The starting design is a minibinder of 84 residues, folded into three helices that lie against a largely helical target, a DUF5082 domain-containing protein from Bacillaceae.

Target sequence: MDNKELEVLLKEHDDLGELKSSYDFFIDRIRAEQNLIKNIMENVYYWKTGEGKKAFLSELEDYNYQYTMKIIQLESTYHDIGQAQKNIRSKINTKLSNGPKF

Starting binder sequence: MDELEIAEEKIDKALEAGKDGDDEDEAMAIIWKIVKRMKRRNFDILSAIASILSEKSKNKEKLEEIVDKIEEEVEEIEEELEEE

Predicted complex (target, then binder):
Amino acid sequence: MDNKELEVLLKEHDDLGELKSSYDFFIDRIRAEQNLIKNIMENVYYWKTGEGKKAFLSELEDYNYQYTMKIIQLESTYHDIGQAQKNIRSKINTKLSNGPKF
Amino acid sequence: MDELEIAEEKIDKALEAGKDGDDEDEAMAIIWKIVKRMKRRNFDILSAIASILSEKSKNKEKLEEIVDKIEEEVEEIEEELEEE
Repeated sequence: MDNKELEVLLKEHDDLGELKSSYDFFIDRIRAEQNLIKNIMENVYYWKTGEGKKAFLSELEDYNYQYTMKIIQLESTYHDIGQAQKNIRSKINTKLSNGPKF
Repeated sequence: MDELEIAEEKIDKALEAGKDGDDEDEAMAIIWKIVKRMKRRNFDILSAIASILSEKSKNKEKLEEIVDKIEEEVEEIEEELEEE
């Protein structure tokens, strides 16, 4: 078994782990932003005037929907990152069990 | 998250200013500017992730698959920003 090949796999595993963490933080940020948008809509709904806020609320509802769809997409990618890392770990374990024998 | 806390504080001030109707249009403009800036920053962050991974992914099949998905997400956000 080539130690350079194992080093590449270990590096790829670590890179995927760093990516997974970065994606997790990014998704948490996106969720926090969506909560802020929802809070804006709740406050504006109770403003005393009416016509300007209706158009504004409609635009915010579109933005909130975009955030929901994006979160779903990002969570799917986050899952794929995790699966890719598991696949690399399986390759590492296979190479360790198939290493040089005496 | 210093920037999100700053954005939240500015939004809270704008909401208070607009609630009685006197400064409604100004408050909405301030809030929209902040909300659009958040989306631009999300594009910048995801683009930076894709760029770093694209360089790291050479000859690494699994990373290349993930980079392709992230680049698609970046392109979608870019399209949304252009429509605004």

The binder's first helix runs along target A32, L36 and I40 toward the loop holding W47 and K48. Its second helix covers a long stretch: binder M28, I31 and W32 meet target F56, binder N42, I45 and L46 meet target F26, and binder L53 reaches target L19. The third helix contacts target L16 and Y23 and forms salt bridges with target K70 and D80.

All structures and outcomes here are computed, with each design judged at its predicted interface, and none is measured. Replacements are always in the binder, and each design is built on and compared with the baseline, the best design so far.

We begin with L4F/M28I/V35L, which improves predicted affinity for the target. In the first helix, binder L4 touches only target A32, whereas the broader F4 ring also covers target E33 and L36. In the second helix, binder I28 keeps methionine's contacts with target W47 and F56 but gives up G52, and binder L35 rests on target Y63 as valine did. Added nonpolar coverage may outweigh a lost salt bridge from binder D20 to target K48, though no single replacement can be credited. This design becomes the baseline.

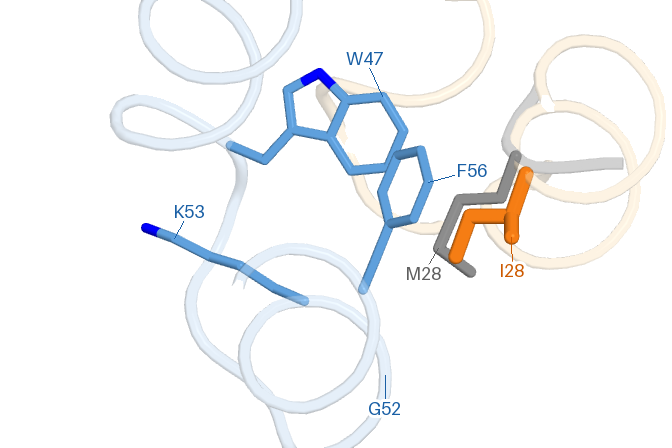
M28I beside target W47, G52 and F56, with the old side chain in gray, the new one in orange and the target's residues in blue. Here and below, any dashes link polar atoms that lie close in one sampled model; the text counts only contacts that most of the models share.

Versus the baseline, E24Q is predicted to bind equally well. Binder E24, early in the second helix, lies against target W47 and G52. Glutamine keeps the W47 contact and trades G52 for a hydrogen bond to the backbone of target K48. The side chains are similar in shape, and the charge seems dispensable here. The baseline keeps E24.

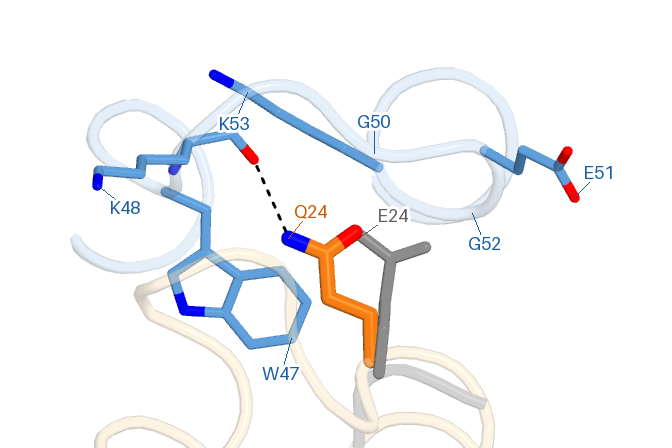
E24Q with target W47, K48 and G52.

In terms of modelled binding, the L63Y variant is improved. Binder position 63, in the third helix, contacts target L16 both as leucine and as tyrosine, and neighbouring binder K62 gains a salt bridge to target E12. A ring tipped with a hydroxyl plausibly suits a site where a nonpolar residue lies beside an acidic one, although the replaced residue's own contacts do little to explain the gain. L63Y joins the baseline.

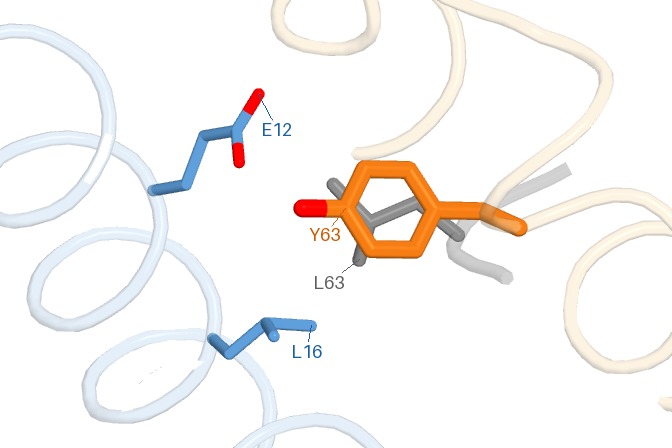
L63Y with target E12 and L16.

What R41K does to predicted binding is leave it as is. Binder R41, in the second helix, sits close to target R29, putting like charges together. Lysine only grazes R29 but is still positive, so any relief may be too small to matter. R41 stays.

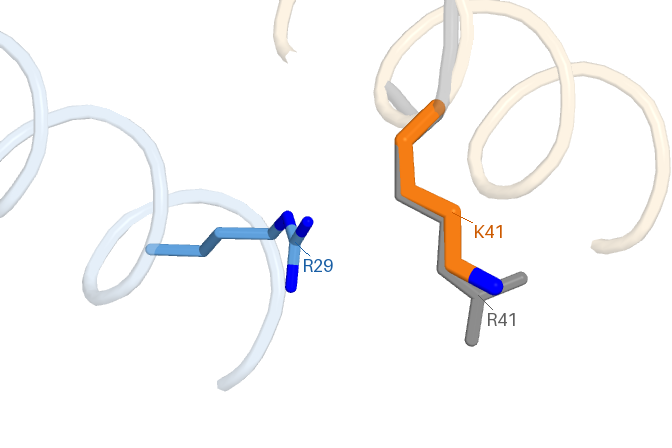
R41K with target R29.

The I28L/R41Y/Y63M variant is likely to bind the target less avidly than the baseline. Binder L28 adds target V44 to its W47 and F56 contacts. Binder Y41 removes the like-charge pairing but finds no stable partner, and binder M63 touches target D15 as well as L16. Elsewhere, binder L15 loses target I40 and binder W32 loses its hydrogen bond to target E59. Giving up the tyrosine that just helped is a plausible cost, but it is not isolated here. The set is discarded.

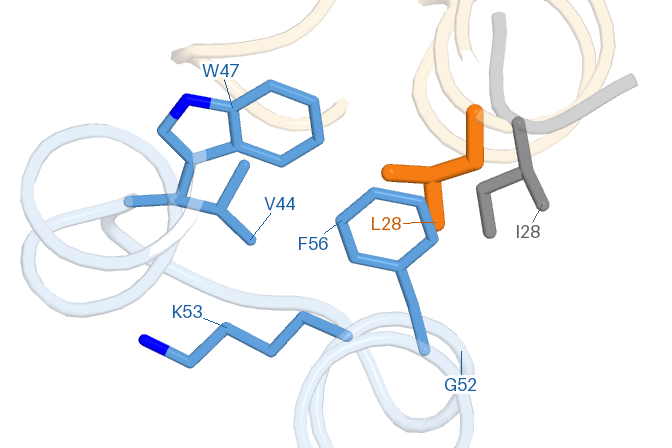
I28L among target V44, W47 and F56.

With I45V, predicted affinity for the target stays as it is. Binder I45, in the second helix, touches target F26 and R29. Valine, one carbon shorter, holds only F26, while binder F4 picks up R29. A smaller branched side chain apparently suffices against this ring. The baseline retains I45.

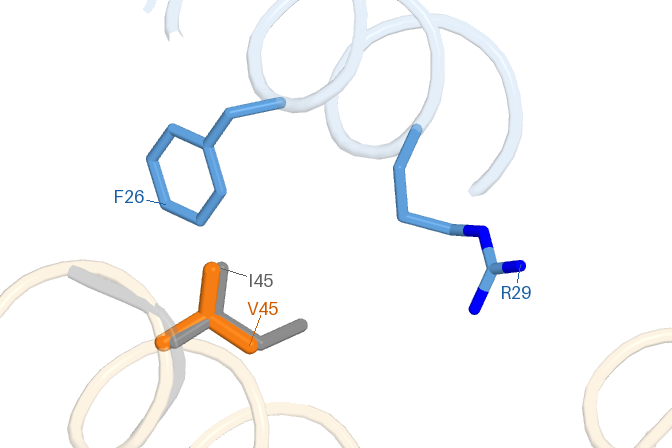
I45V with target F26 and R29.

Compared with the baseline, K19F/I70W/E80Y binds worse in the prediction. Binder F19, at the end of the first helix, adds target Y46 and keeps W47 and the backbone hydrogen bond to K48. In the third helix, binder W70 leaves isoleucine's partners, target Y23 and T77, for target F26, K70 and L74 and a hydrogen bond to Q73. Binder Y80 forfeits the salt bridge to target K70 and gains no lasting contact. The whole binder shifts, perhaps to accommodate the tryptophan, so the new contacts come at the expense of old ones. None of these replacements is kept.

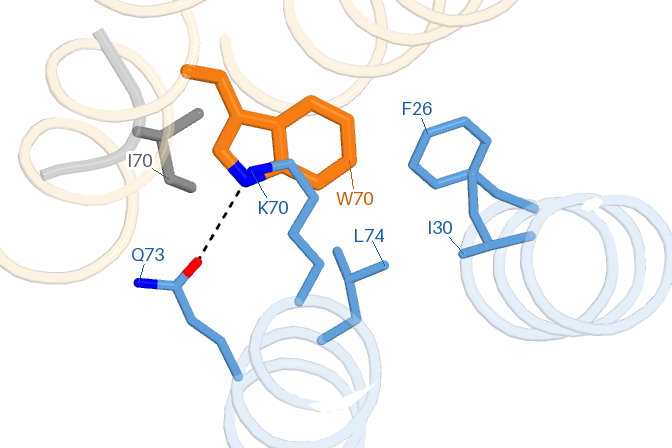
I70W with target F26, K70, Q73 and L74, the old binder overlaid on the new pose.

For K39M, modelled binding is unchanged. Binder K39, in the second helix, leans on target Y63, while methionine turns to target Y67 and K70. Both side chains offer a long, flexible nonpolar stretch, and one set of contacts seems about as useful as the other. K39 remains.

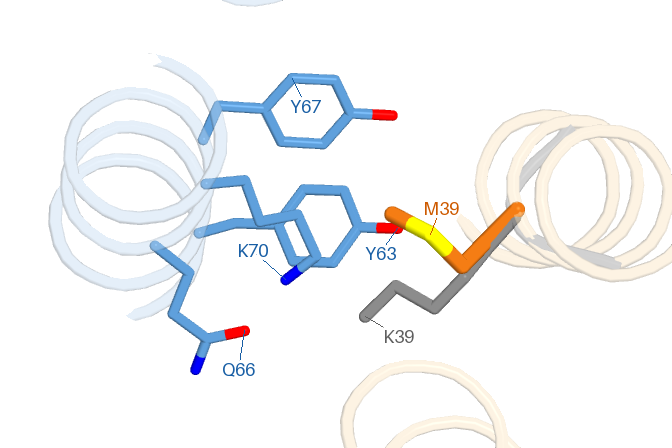
K39M with target Y63, Y67 and K70.

What W32I/K69N/E73W does to predicted binding is weaken it greatly. Binder W32 spans target F56, E59, L60 and Y63 and hydrogen-bonds to E59, whereas isoleucine reaches only F56. In the third helix, binder K69 has a salt bridge to target D80 and a hydrogen bond to S76, and the shorter asparagine merely brushes target T77. Binder W73 stays against target Q73 and L74 and hydrogen-bonds to Q73, but loses glutamate's hydrogen bonds to target Y23 and T77. A broad aromatic contact and a polar network disappear together, which probably explains the size of the drop without telling us each one's share. The baseline stands.

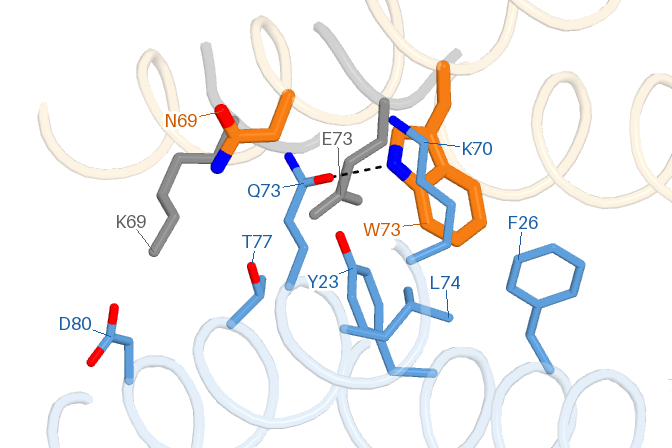
E73W and K69N with target Y23, Q73, L74, T77 and D80.

The E3L variant is likely to bind about as well as the baseline. Binder E3, at the start of the first helix, only skims target R29, and leucine makes no persistent contact. A nonpolar side chain presumably offers little without a surface to bury against. E3 is retained.

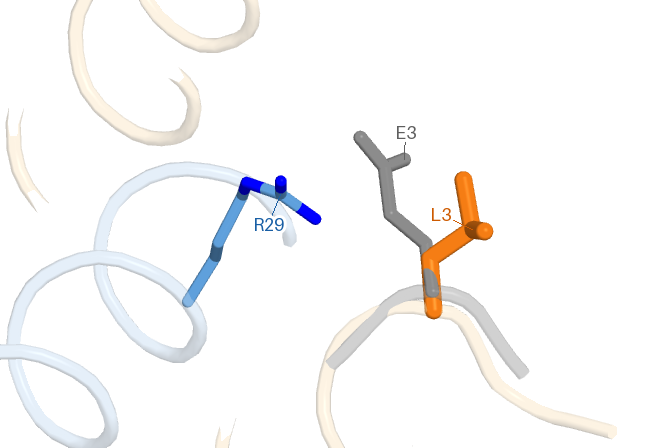
E3L with target R29.

F4M leaves predicted affinity as it is. Binder F4 lies across target A32, E33 and L36, and methionine touches the same residues only lightly. Since the looser contact has no clear cost, this end of the first helix appears not to need an aromatic ring. The baseline keeps F4.

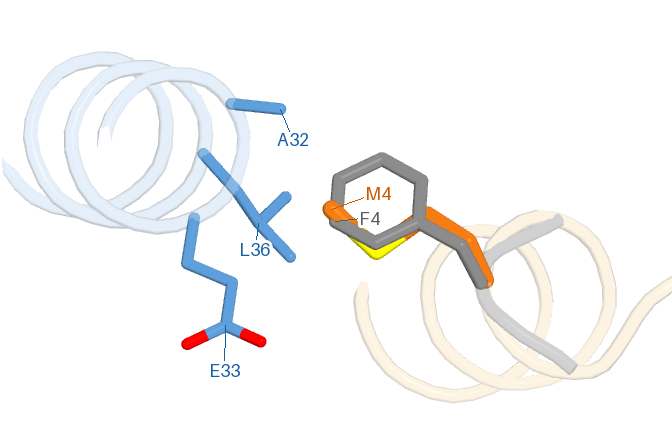
F4M with target A32, E33 and L36.

Against the baseline, I28M is expected to bind equally well. This restores the starting residue, which contacts target W47 and F56 just as isoleucine does. Either nonpolar side chain seems to suit these rings, suggesting that M28I was not the main source of the first gain. I28 stays.

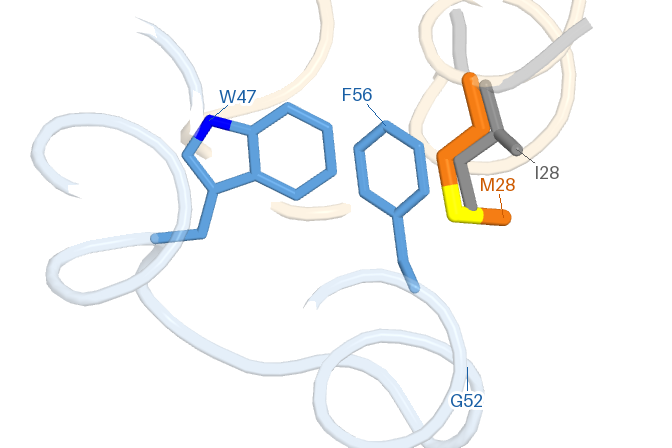
I28M with target W47 and F56.

In modelled binding, the I11L/G18S/R41Q variant is impaired. In the first helix, binder L11 keeps target I40 but loses L36, while binder S18 hydrogen-bonds to target W47, which glycine scarcely reached. Binder Q41 replaces the like-charge pairing with a hydrogen bond to target R29. However, binder L15 and K19 both lose W47, and the backbone bond from binder K19 to target K48 disappears. The new hydrogen bonds may not make up for a loosened first helix. These replacements are dropped.

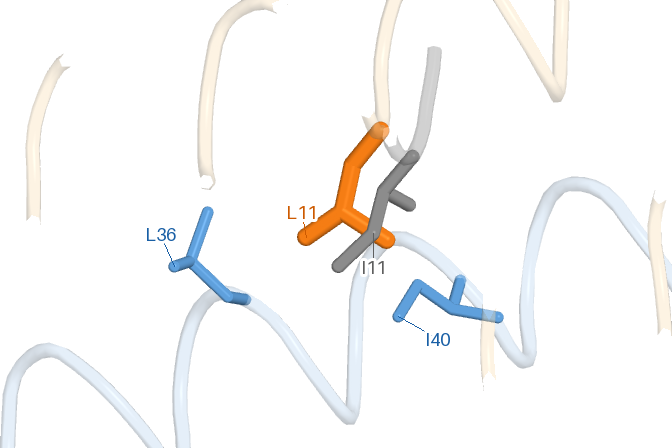
I11L with target L36 and I40.

K19V leaves computed binding as is. Valine gives up lysine's contact with target W47 but keeps the hydrogen bond to target K48, which joins two backbones and so needs no particular side chain. Binder D20 also regains its salt bridge to K48, perhaps offsetting the loss. K19 is kept.

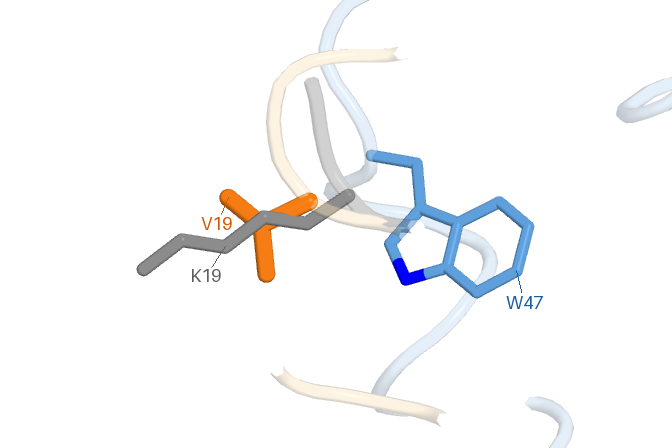
K19V with target W47.

The M38H variant is likely to bind about as avidly as the baseline. Binder M38, in the second helix, touches target E33 and L36, and the more polar histidine keeps only E33. With an acidic neighbour, this site may accept polar and nonpolar side chains alike. The baseline retains M38.

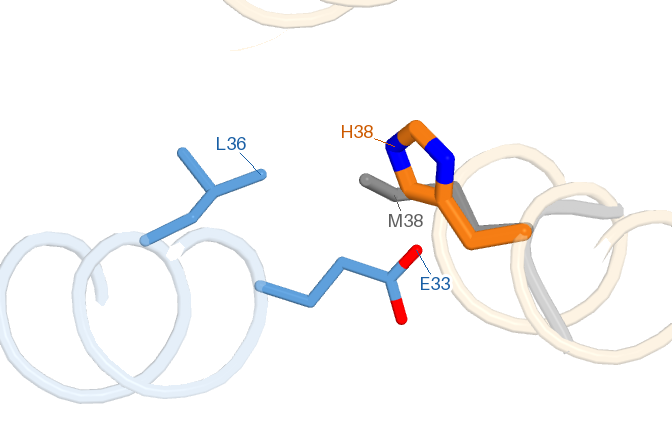
M38H with target E33 and L36.

For K62F, predicted affinity holds steady. Binder K62 forms a salt bridge to target E12 but also sits near the positive target K91. Phenylalanine removes both the attraction and the repulsion and settles against target A84 and I88, in what looks like an even trade. K62 stays.

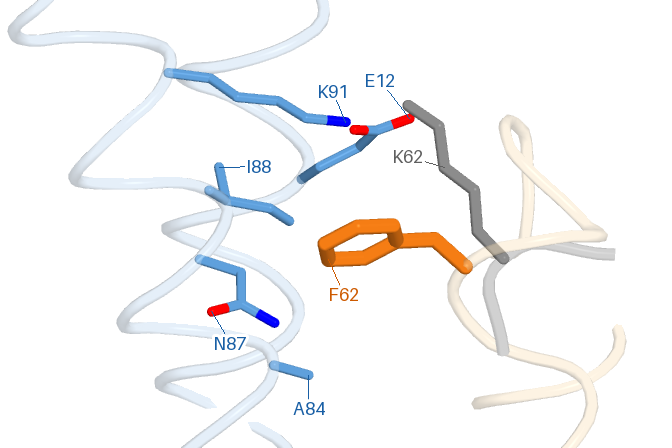
K62F with target E12, A84, I88 and K91.

Versus the baseline, E24W/N42S/E80K is predicted to bind worse. Binder W24 adds target T49 to its W47 and G52 contacts. Binder S42, midway along the second helix, keeps asparagine's hydrogen bonds to target R29 and E33 and its contact with F26, but no longer reaches I30. Binder K80 reverses the charge that paired with target K70 and only brushes target Q66. Both designs that remove this salt bridge fare worse, which suggests it matters, although each carries other replacements. The set is not adopted.

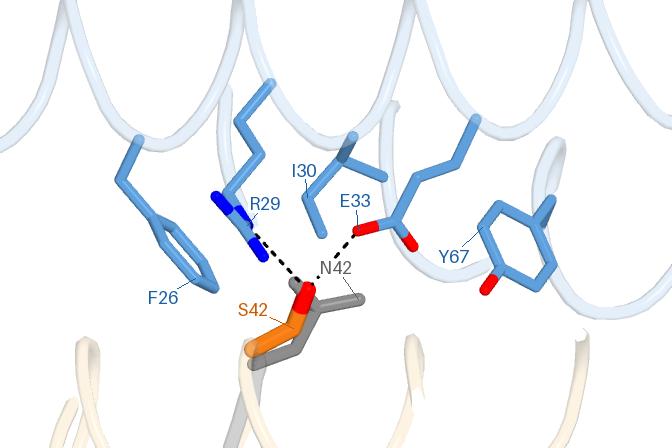
N42S with target F26, R29, I30 and E33.

Modelled binding of the L53W variant is improved. Binder L53, late in the second helix, touches only target L19, whereas tryptophan spreads over target D15, L16 and L19. Nearby, binder K60 gains a salt bridge and binder Y63 a hydrogen bond, both to target E12, and binder I70 contacts target L19. The large ring probably covers nonpolar surface that leucine leaves open. L53W is carried into the baseline.

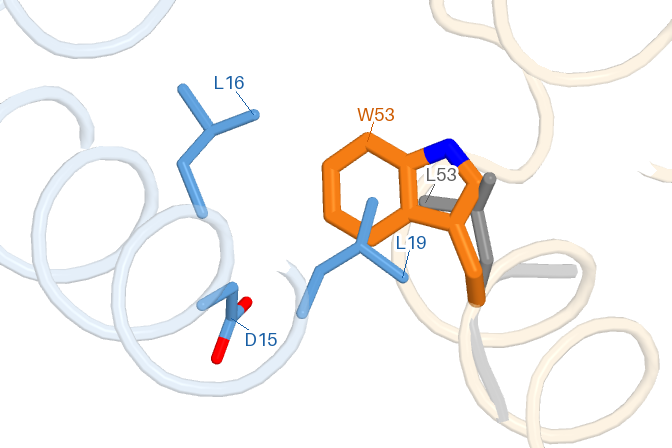
L53W with target D15, L16 and L19.

What I28V/I45F/I49Y does to predicted binding is weaken it. Binder V28 still touches target W47 and F56. Binder F45 keeps target F26 and trades R29 for F25, while binder Y49, a turn further along, keeps target S22 and trades Y23 for L19. Binder W53 now hydrogen-bonds to target D15 instead of lying against it, and binder K56 loses its D15 packing and its salt bridge to target E18. The added rings may crowd this stretch, though the smaller valine could also contribute. The baseline is unchanged.

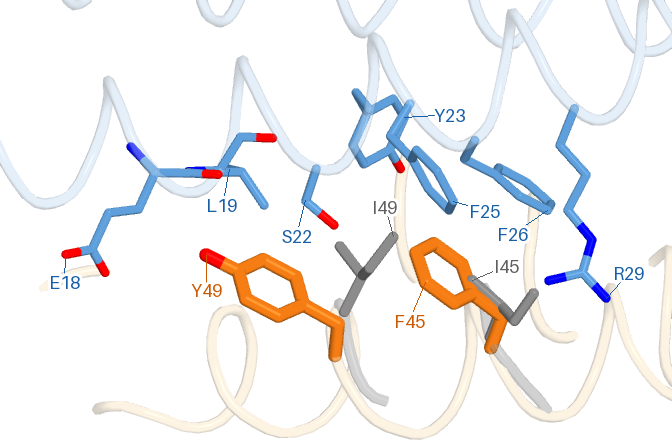
I49Y and I45F with target L19, S22, Y23, F25, F26 and R29.

The best design overall is therefore L4F/M28I/V35L/L53W/L63Y. It is predicted to bind far better than the starting design, and its interface is modelled with confidence.

Final binder sequence: MDEFEIAEEKIDKALEAGKDGDDEDEAIAIIWKILKRMKRRNFDILSAIASIWSEKSKNKEKYEEIVDKIEEEVEEIEEELEEE

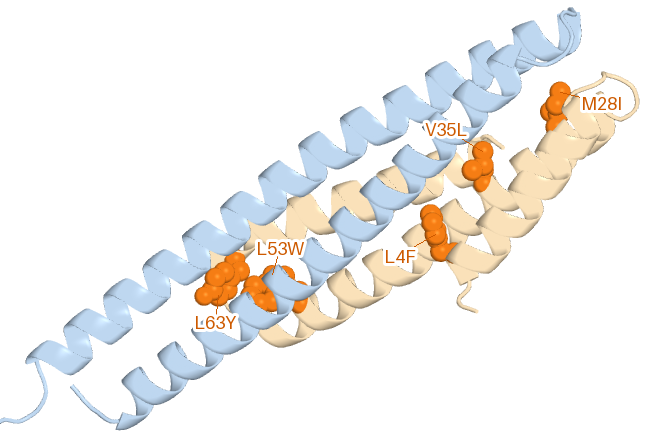
The whole final complex, with the target in pale blue, the binder in pale orange and the side chains that differ from the start as orange spheres.

For this target, the predictions favor a long nonpolar contact surface supported by well-placed polar partners. The clearest preferences are for aromatic residues near target L16, with tryptophan at binder 53 and tyrosine at binder 63 each helping as a single replacement. Along the rest of the surface, the best model places aliphatic side chains at binder 11, 15, 28 and 31 against target L36, I40, W47 and F56, and at binder 45, 46, 49 and 70 against target L19, Y23 and F26. Binder W32 supplies a broad contact around target F56 and Y63.

The favored polar pairings are binder N42 with target R29 and E33, binder K69 with target D80, binder E73 with target Y23 and T77, and binder E80 with target K70. The evidence for these, as for W32, comes from combined replacements and is less direct. Binder positions 3, 4, 19, 24, 38, 39, 41 and 62 tolerate the single replacements tried without a predicted gain.

The predictions argue against shrinking binder W32 while stripping the third helix of its polar partners, and against sets of replacements that loosen the first helix from the target's W47 loop or remove the acid facing target K70. They also counsel caution with large rings at binder 45, 49 and 70. Extra bulk appears to pay where it covers more of the target while leaving the neighbouring contacts in place.